# Antibody mutations against a cupin domain

The target was the Cupin 2 conserved barrel domain-containing protein from Anaerolineales.

Target sequence: MTQTTLYPAWQEVIQYSDAGPNPQKIIETDNFRAVIVGLNAGQKIPSHPAPASTYHFFAGTGSIIVNGERFAVQAGTTVVVPDGATRSIEAETKLAFLGAQAAQINQ

Starting Fv, numbered sequentially along each chain: VH: EVQLLESGGGLVQPGGSLRLSCAASGFTISDYYMSWVRQAPGKGLEWVSAILPGTGSTYYADSVKGRFTISRDNSKNTLYLQMNSLRAEDTAVYYCVKDTYYDIFTGEVSEGSWGRGTTVTVSS VL: QSVLTQPPSVSEAPGQRVTIACSGSSSEIENTDVSWYQQLPGKAPTLLIYYDDERASGVSDRFSGSKSGTSASLAISGLQSEDEADYYCAAPGTKPGEEVFGGGTKVTVL

Predicted complex (target, then binder):
């Protein structure tokens, strides 16, 4: 990546799919990854471990589950999830968020 | 095709040491959460240790912490379990496990897989 | 480290349906994604079900998973002699990469 990239509005990036999550890559480098994700009501990001991550919710309501503990989320919510924690995200309504995390690297 | 092949098991006296190896093929070991799970004779499954993708942070069951060390060699695509200060209670079949992984960037699942196991017996 | 609760054994005649329950707390079952493993006699465990109800590749549609509240369930329909095995439920624990297993259920085909 050799240039600054501008995404003026998340609404122009986000994609929703009846088949499940349809993540849109913002950036993917050796050290950093970020996606914008849309979930239709009732869809989820399945439980998975991952590097330390920040999730910021643009719109909708739902839950994030971290190591079996459920937290309510809504527009404006930011959640910081520790390295290696198991997390999942469930949409109550149509849900929109940014996920950003350290990249998984060979070391 | 994903394959996991454990080796290095055997008979050892209490207080001894062993190093288990797990040769992986069909995937890059450092991209996945890798685990050791054990099964004592006639008993159920017990998680032992995991190593995280990328950074390689390691985690252990309380019963083995301080005695066992999980590691990997990415150039050989091989997972290890160094077992020190072995006890009779460590007698088990040890399985190498590739965890089921969801990739938020692709929206795809990589299904988990287990090796055939290697037997460790700790006896006088 | 907690252990998920399963019945120690179940049995049924060929062609029938068996159900294996897996119980825990909200943090163990309700708020997690449950997996099921089959262990044939003398063999390593193999993945049957992940994410509560998704069948692993190559697994017959006679196997199904479900979850309601703090209880997950594996069902085997059209029971066959080849289904005689131990079955384990599992869910993520609190340590990264940790799996918490049930005690296992032996299925016997009569």
């Amino acid at each position: 990546m050799t240039q600054t990239t501008l995404y003026p509005a998340w609404q122009e990036v986000i994609q929703y799919s009846d088949a499940g999550p349809n993540p849109q890559k913002i950036i993917e480098t050796d050290n950093f990854r970020a996606v914008i994700v849309g979930l239709n009501a009732g869809q989820k990001i399945p439980s998975h471990p991952a590097p330390a991550s920040t999730y910021h919710f643009f719109a909708g309501t739902g839950s994030i589950i971290v190591n079996g503990e459920r937290f309510a989320v809504q527009a404006g919510t930011t959640v910081v999830v520790p390295d290696g924690a198991t997390r999942s995200i469930e949409a109550e309504t149509k849900l929109a968020f940014l996920g950003a995390q350290a990249a998984q690297i060979n070391q | 095709e994903v394959q996991l092949l454990e080796s290095g098991g055997g008979l050892v006296q209490p207080g001894g040491s062993l190093r288990l190896s797990c040769a992986a093929s069909g995937f890059t070991i450092s991209d996945y959460y890798m685990s050791w799970v054990r099964q004592a004779p006639g008993k159920g499954l017990e998680w032992v240790s995991a190593i995280l993708p990328g950074t390689g942070s390691t985690y252990y069951a309380d019963s083995v912490k301080g005695r066992f060390t999980i590691s990997r060699d990415n150039s050989k695509n091989t997972l290890y379990l160094q077992m020190n200060s072995l006890r009779a209670e460590d007698t088990a079949v040890y399985y190498c496990v590739k965890d089921t992984y969801y990739d938020i960037f692709t929206g795809e699942v990589s299904e988990g897989s287990w090796g055939r196991g290697t037997t460790v017996t700790v006896s006088s | 480290q907690s252990v998920l609760t399963q019945p120690p054994s179940v049995s049924e005649a060929p062609g029938q349906r068996v159900t294996i329950a897996c119980s825990g707390s909200s943090s163990e079952i309700e708020n997690t994604d449950v997996s099921w493993y089959q262990q044939l006699p003398g063999k390593a465990p193999t993945l049957l079900i992940y994410y509560d109800d998704e069948r692993a590749s190559g697994v017959s549609d006679r196997f199904s998973g479900s979850k309601s509240g703090t209880s997950a369930s594996l069902a085997i329909s059209g029971l066959q002699s080849e289904d005689e095995a131990d079955y384990y439920c599992a869910a993520p624990g609190t340590k990264p990469g940790e799996e918490v297993f049930g005690g296992g259920t032996k299925v016997t085909v009569l």

Every structure and binding effect described here was predicted by computation, not measured.

## 1. Heavy D31N

Heavy D31N, in CDR-H1, gave essentially no change in predicted affinity. Asp31 had grazed target Gln104, and the neutral amide added only faint contact with target Asn106 and Gln107. Hydrogen bonds from heavy Tyr33 to the target Ala50 backbone and from the light Thr94 backbone to target Asn67 disappeared at no apparent cost. The starting sequence remained the working design.

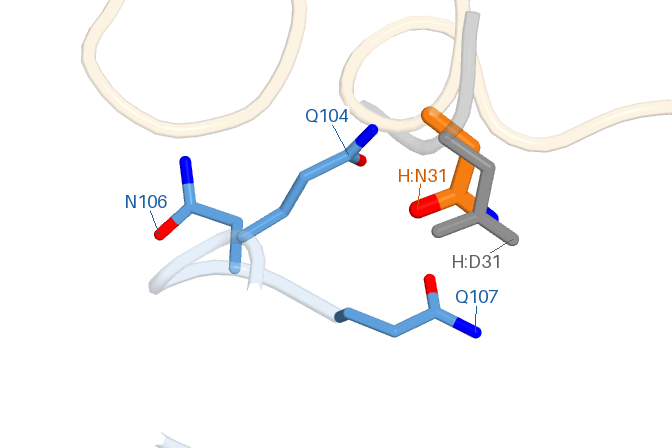
Heavy D31N near target Gln104, Asn106 and Gln107, with the old side chain gray, the new one orange and target residues blue. Throughout, dashed lines are the polar contacts of just the one model drawn; only those that persist from model to model count as bonds in the text.

## 2. Heavy P53S

The heavy P53S mutant was predicted to bind about as tightly as the working design. Pro53, in CDR-H2, had only brushed target Gln104, and serine made no lasting contact. Heavy Leu52 left target Gly84, and the light Thr94 bond was again absent. The proline ring appeared dispensable, but the mutation was not kept.

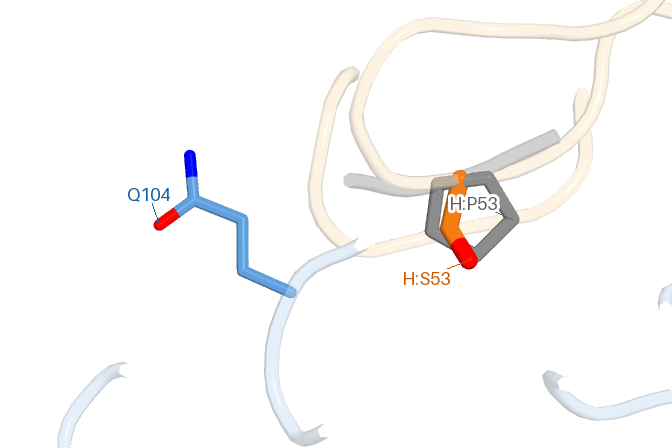
Heavy P53S beside target Gln104.

## 3. Heavy G107F

Under heavy G107F, predicted affinity went down. Gly107, in CDR-H3, had scarcely reached target Pro23, whereas phenylalanine lay against Pro21, Asn22 and Pro23. However, heavy Ile104 lost target Val37, and the heavy Tyr33 and light Thr94 hydrogen bonds vanished. The bulky ring may have displaced a loop that needed glycine's flexibility, so glycine stayed.

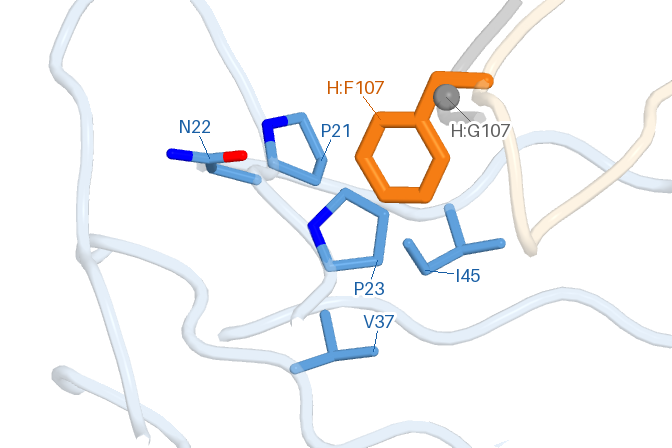
Heavy G107F with target Pro21, Asn22, Pro23, Val37 and Ile45.

## 4. Heavy G54Y

Heavy G54Y helped predicted binding and became the working design. Gly54, in CDR-H2, had skimmed target Gln104, Ile105 and Gln107. Tyrosine instead rested against target Arg33, a strand residue whose long, charged side chain suits an aromatic face.

Elsewhere, heavy Ser57 gained a hydrogen bond to target Asp83, and heavy Tyr101 settled against target Pro49 and bonded to its backbone. Heavy Tyr33 lost its bond to target Ala50, and heavy Phe105 left target Lys25. The benefit probably reflected this wider reseating as well as the new ring.

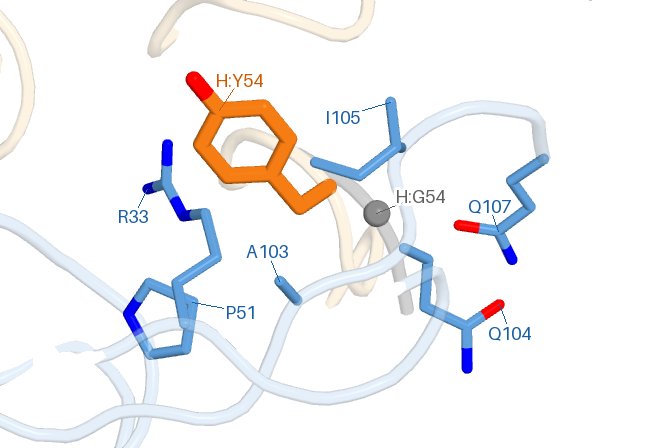
Heavy G54Y with target Arg33, Pro51, Gln104, Ile105 and Gln107.

## 5. Heavy Y33I

With heavy Y33I, the antibody was expected to bind far less strongly. Isoleucine touched target Pro49 from CDR-H1, as tyrosine had. Yet heavy Tyr101 lost both its packing and its hydrogen bond at that proline, and light Ser27 left target Gly68. The damage therefore seemed indirect, and Tyr33 was retained.

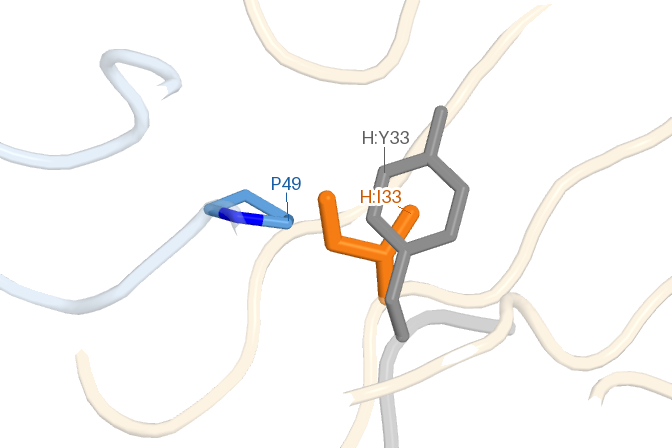
Heavy Y33I beside target Pro49.

## 6. Heavy I104V

Heavy I104V produced a large loss in predicted affinity and was rejected. Ile104, in CDR-H3, had reached target Ile45 and Phe97, hydrophobic strand residues, while the shorter valine only grazed target Pro23 and Val35. Heavy Asp103 lost its salt bridge to target Arg33, heavy Tyr101 its bond to target Pro49, and light Asp33 a bond to target Ser47.

New contacts, including heavy Phe105 with target Lys25 and heavy Tyr33 with the target Gly84 backbone, did not compensate. Removing a single carbon apparently changed how the whole loop sat.

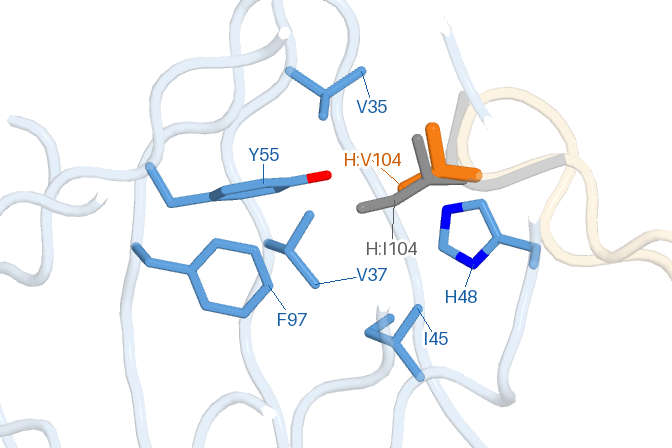
Heavy I104V among target Val35, Val37, Ile45 and Phe97.

## 7. Heavy Y33F

The heavy Y33F mutant was modelled as a much looser binder than the working design. Phenylalanine still met target Pro49, but the heavy Tyr101 contacts there and the light Ser27 contact were lost, just as with isoleucine. Small gains elsewhere, including heavy Leu52 against target Asp83, did not offset this. Keeping an aromatic ring was not enough, and the mutation was dropped.

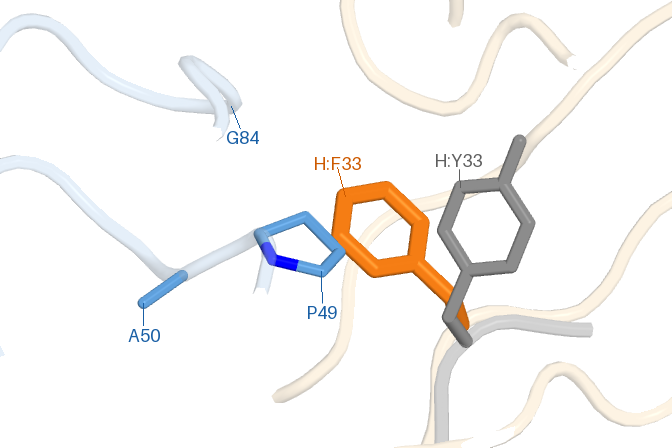
Heavy Y33F with target Pro49, Ala50 and Gly84.

## 8. Heavy Y54F

Under heavy Y54F, computed affinity fell. Without its hydroxyl, the ring left target Arg33 and lay against Pro51 and Gln104. Heavy Tyr101 let go of target Pro49, and heavy Ile104 of target Phe97. The hydroxyl may have helped orient the ring, although no hydrogen bond from it was evident. Tyr54 stayed.

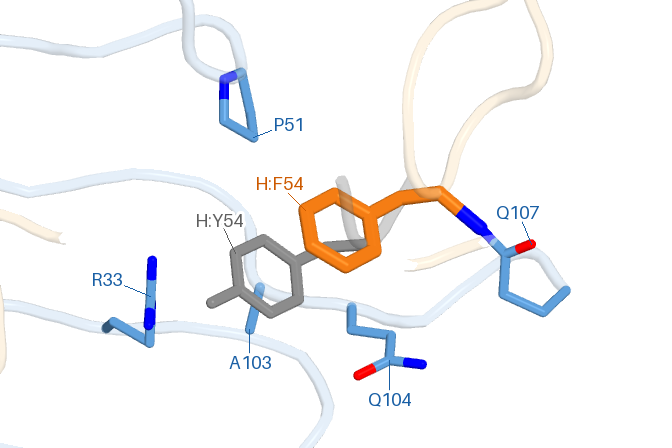
Heavy Y54F with target Arg33, Pro51 and Gln104.

## 9. Heavy Y33V

Heavy Y33V neither helped nor hurt predicted binding appreciably, and was not adopted. Valine kept the contact with target Pro49 and left the surrounding interface intact. Neither the ring nor the hydroxyl of Tyr33 was therefore essential. Across these substitutions, the outcome tracked whether heavy Tyr101 stayed in place, but the contacts did not explain why valine allowed this when isoleucine and phenylalanine did not.

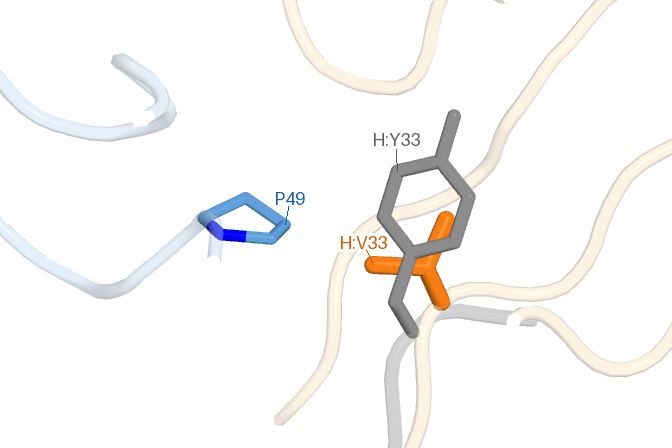
Heavy Y33V beside target Pro49.

## 10. Heavy T55N

With heavy T55N, the antibody was predicted to bind less strongly. Thr55, in CDR-H2, had nestled against target Pro51, whereas asparagine hydrogen-bonded to target Asp83. Heavy Ser57 lost its own bond to that aspartate, and heavy Tyr101 its bond to target Pro49. The amide seemed merely to replace an existing donor while giving up nonpolar contact, so threonine remained.

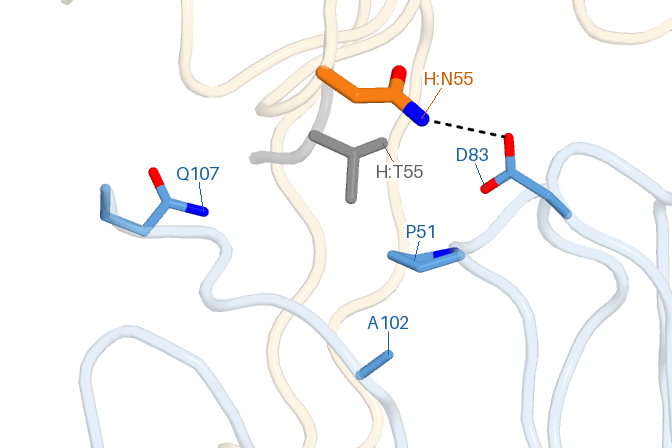
Heavy T55N with target Pro51 and Asp83.

## 11. Light Y51W

Light Y51W, in CDR-L2, caused a large drop in predicted affinity and was discarded. Tryptophan preserved tyrosine's packing against target Pro46 and added a hydrogen bond to the target Ser47 backbone. Heavy Tyr33 also gained contacts with target Gly84. However, heavy Ser57 separated from target Asp83 and heavy Tyr101 from target Pro49, suggesting that the larger ring fitted only by shifting the heavy chain.

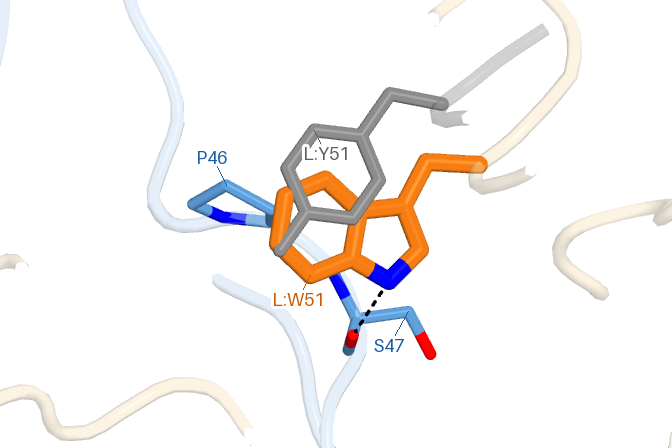
Light Y51W beside target Pro46 and Ser47.

## 12. Heavy Y59H

The heavy Y59H mutant was a looser predicted binder than the working design. Tyr59, in CDR-H2, had bonded to both the side chain and backbone of target Asp83 while covering Gly84. Histidine, probably too short, maintained none of this. The heavy Ser57 and Tyr101 hydrogen bonds and the light Ser27 contact also went, although heavy Tyr54 picked up target Gln104. Tyr59 was kept.

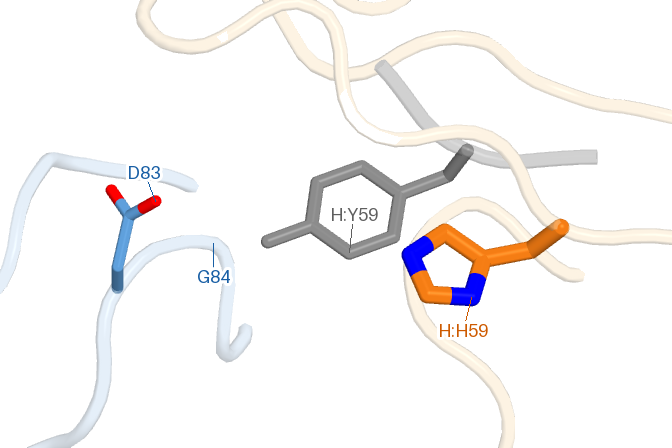
Heavy Y59H with target Asp83 and Gly84.

## 13. Light T94N

Under light T94N, predicted affinity held roughly steady. Thr94, in CDR-L3, lay at the fringe of target Asn67 in the working design, and the mutant formed a hydrogen bond to it through the backbone of Asn94. Such a bond had already been lost in earlier mutants without penalty, so it probably contributed little. The working design was unchanged.

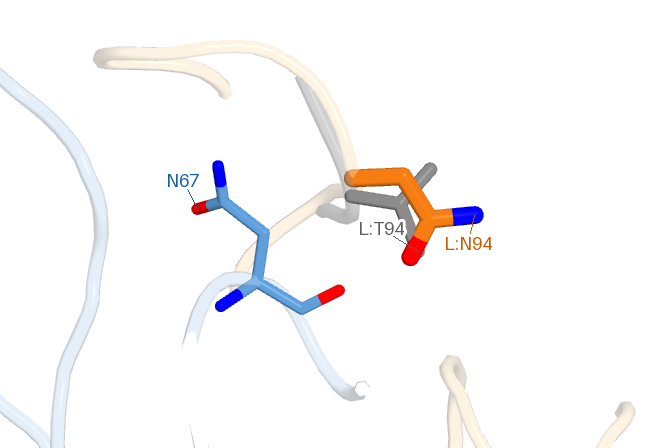
Light T94N beside target Asn67.

## 14. Light K95T

Light K95T hurt predicted binding and was set aside. Lys95, in CDR-L3, had made only glancing contact with target Asn67, and threonine made no steady contact. Hydrogen bonds were lost farther away, between heavy Tyr101 and target Pro49 and between light Asp33 and target Ser47. The local contacts did not explain these changes.

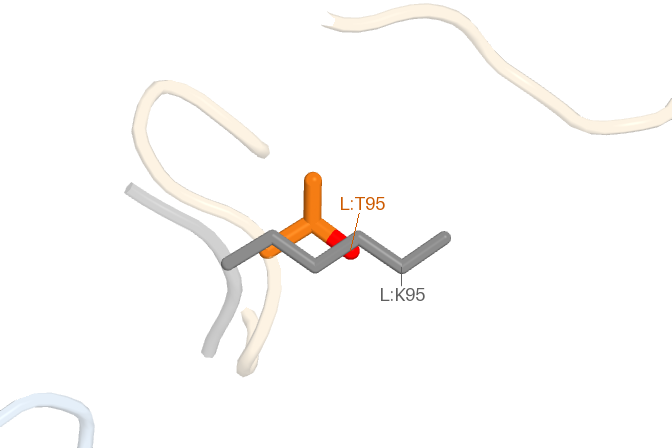
Light K95T, with no target residue close enough to be drawn.

## 15. Heavy D103Y

With heavy D103Y, the antibody was expected to bind about as strongly as before. This CDR-H3 position traded its salt bridge with target Arg33 for a hydrogen bond to target Glu28. Heavy Ile104 moved from target Ile45 and Phe97 to Val35, and heavy Leu52 gained target Asp83. Both the salt bridge and the exact hydrophobic partners of Ile104 thus appeared replaceable, but Asp103 stayed.

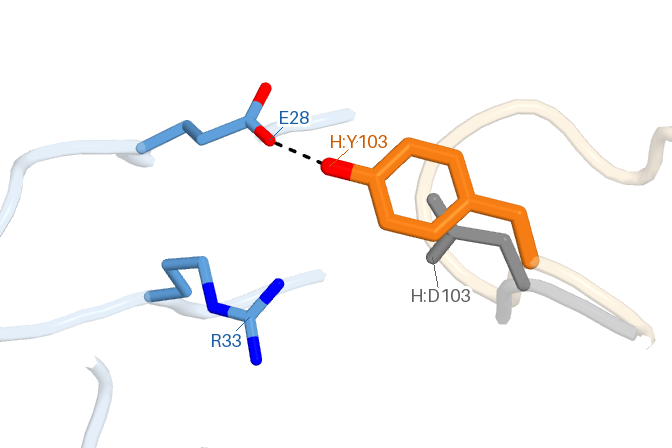
Heavy D103Y with target Glu28 and Arg33.

## 16. Light Y51G

Light Y51G brought a large loss in predicted affinity and was rejected. Glycine removed the ring that had rested against target Pro46, but the complex could not be modelled confidently, so the resulting contacts were uncertain. Together with the tryptophan mutant, this suggested that the site preferred a side chain of tyrosine's size.

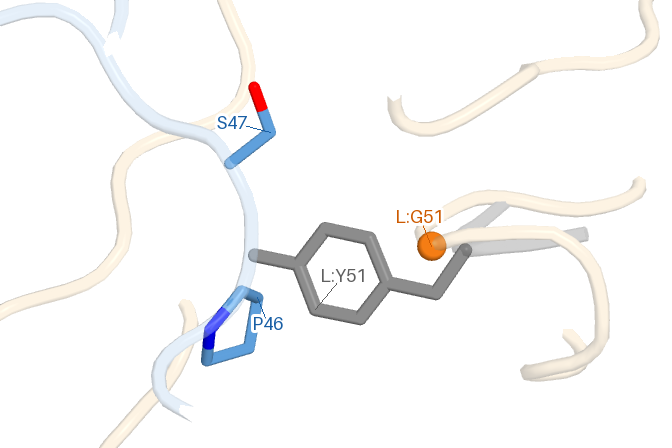
Light Y51G with target Pro46 and Ser47.

## 17. Light P96N

The light P96N mutant was predicted to be a far tighter binder and became the working design. Pro96, in CDR-L3, had rested against target Gly84. Asparagine kept that contact, extended it to target Ala85 and hydrogen-bonded to target Asn67, which proline's side chain could not do. Heavy Leu52 also gained target Asp83, and nothing was lost. The small amide probably suited this partly polar surface, and removing proline may also have let the loop settle closer.

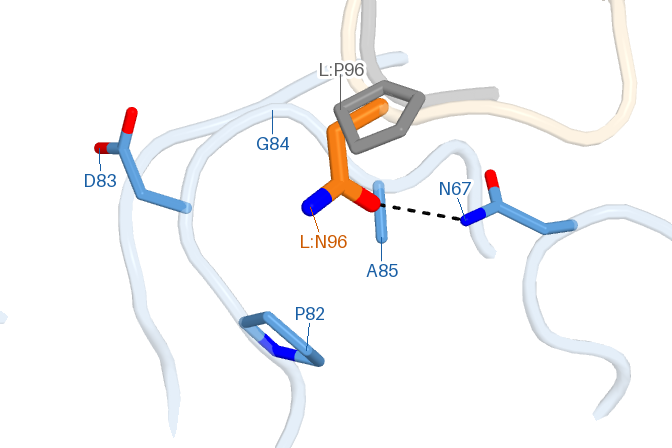
Light P96N with target Asn67, Asp83, Gly84 and Ala85.

## The final design

The best design carried heavy G54Y and light P96N. It was predicted to bind far better than the start, with a confidently modelled interface.

Final sequence: VH: EVQLLESGGGLVQPGGSLRLSCAASGFTISDYYMSWVRQAPGKGLEWVSAILPYTGSTYYADSVKGRFTISRDNSKNTLYLQMNSLRAEDTAVYYCVKDTYYDIFTGEVSEGSWGRGTTVTVSS VL: QSVLTQPPSVSEAPGQRVTIACSGSSSEIENTDVSWYQQLPGKAPTLLIYYDDERASGVSDRFSGSKSGTSASLAISGLQSEDEADYYCAAPGTKNGEEVFGGGTKVTVL

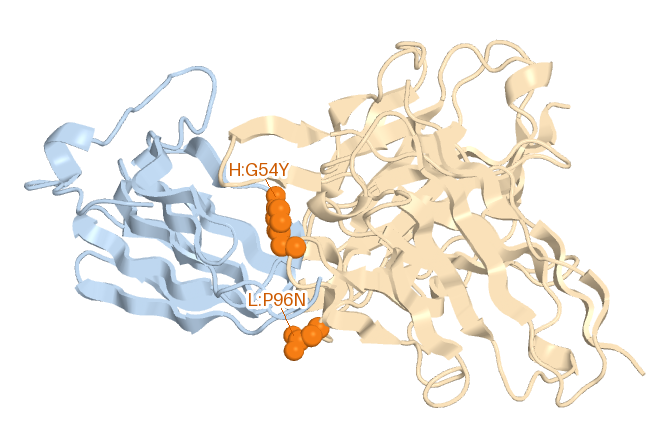
The final complex, with the target pale blue, the binder pale orange and side chains that differ from the start as orange spheres.

## What the predictions favored

Along target residues 44–49, the predictions favored tyrosines: light Tyr51 against Pro46, heavy Tyr102 against Ile45, Pro46 and His48, and heavy Tyr101 against His48 and Pro49. Light Asp33 complemented target Lys44 and Ser47. The bond from heavy Tyr101 to the target Pro49 backbone was the clearest indicator, since every confidently modelled mutant that fell behind after heavy G54Y had lost it.

The target's hydrophobic strands took heavy Ile104 and Phe105, while target Arg33 and Pro51 suited heavy Tyr54, supported by Thr55. Target Asp83 favored hydroxyl donors at heavy Ser57 and Tyr59, and target Asn67, Gly84 and Ala85 favored a small amide at light 96. Heavy 31, 53 and 103 and light 94 tolerated the substitutions tried.

The predictions argued against shortening heavy Ile104 or Tyr59, removing the heavy Tyr54 hydroxyl, placing a bulky ring at heavy 107, or resizing light Tyr51. Heavy T55N and light K95T were also unfavorable, and heavy 33 accepted valine but not isoleucine or phenylalanine. A new contact was generally not worth having when it displaced heavy Tyr101.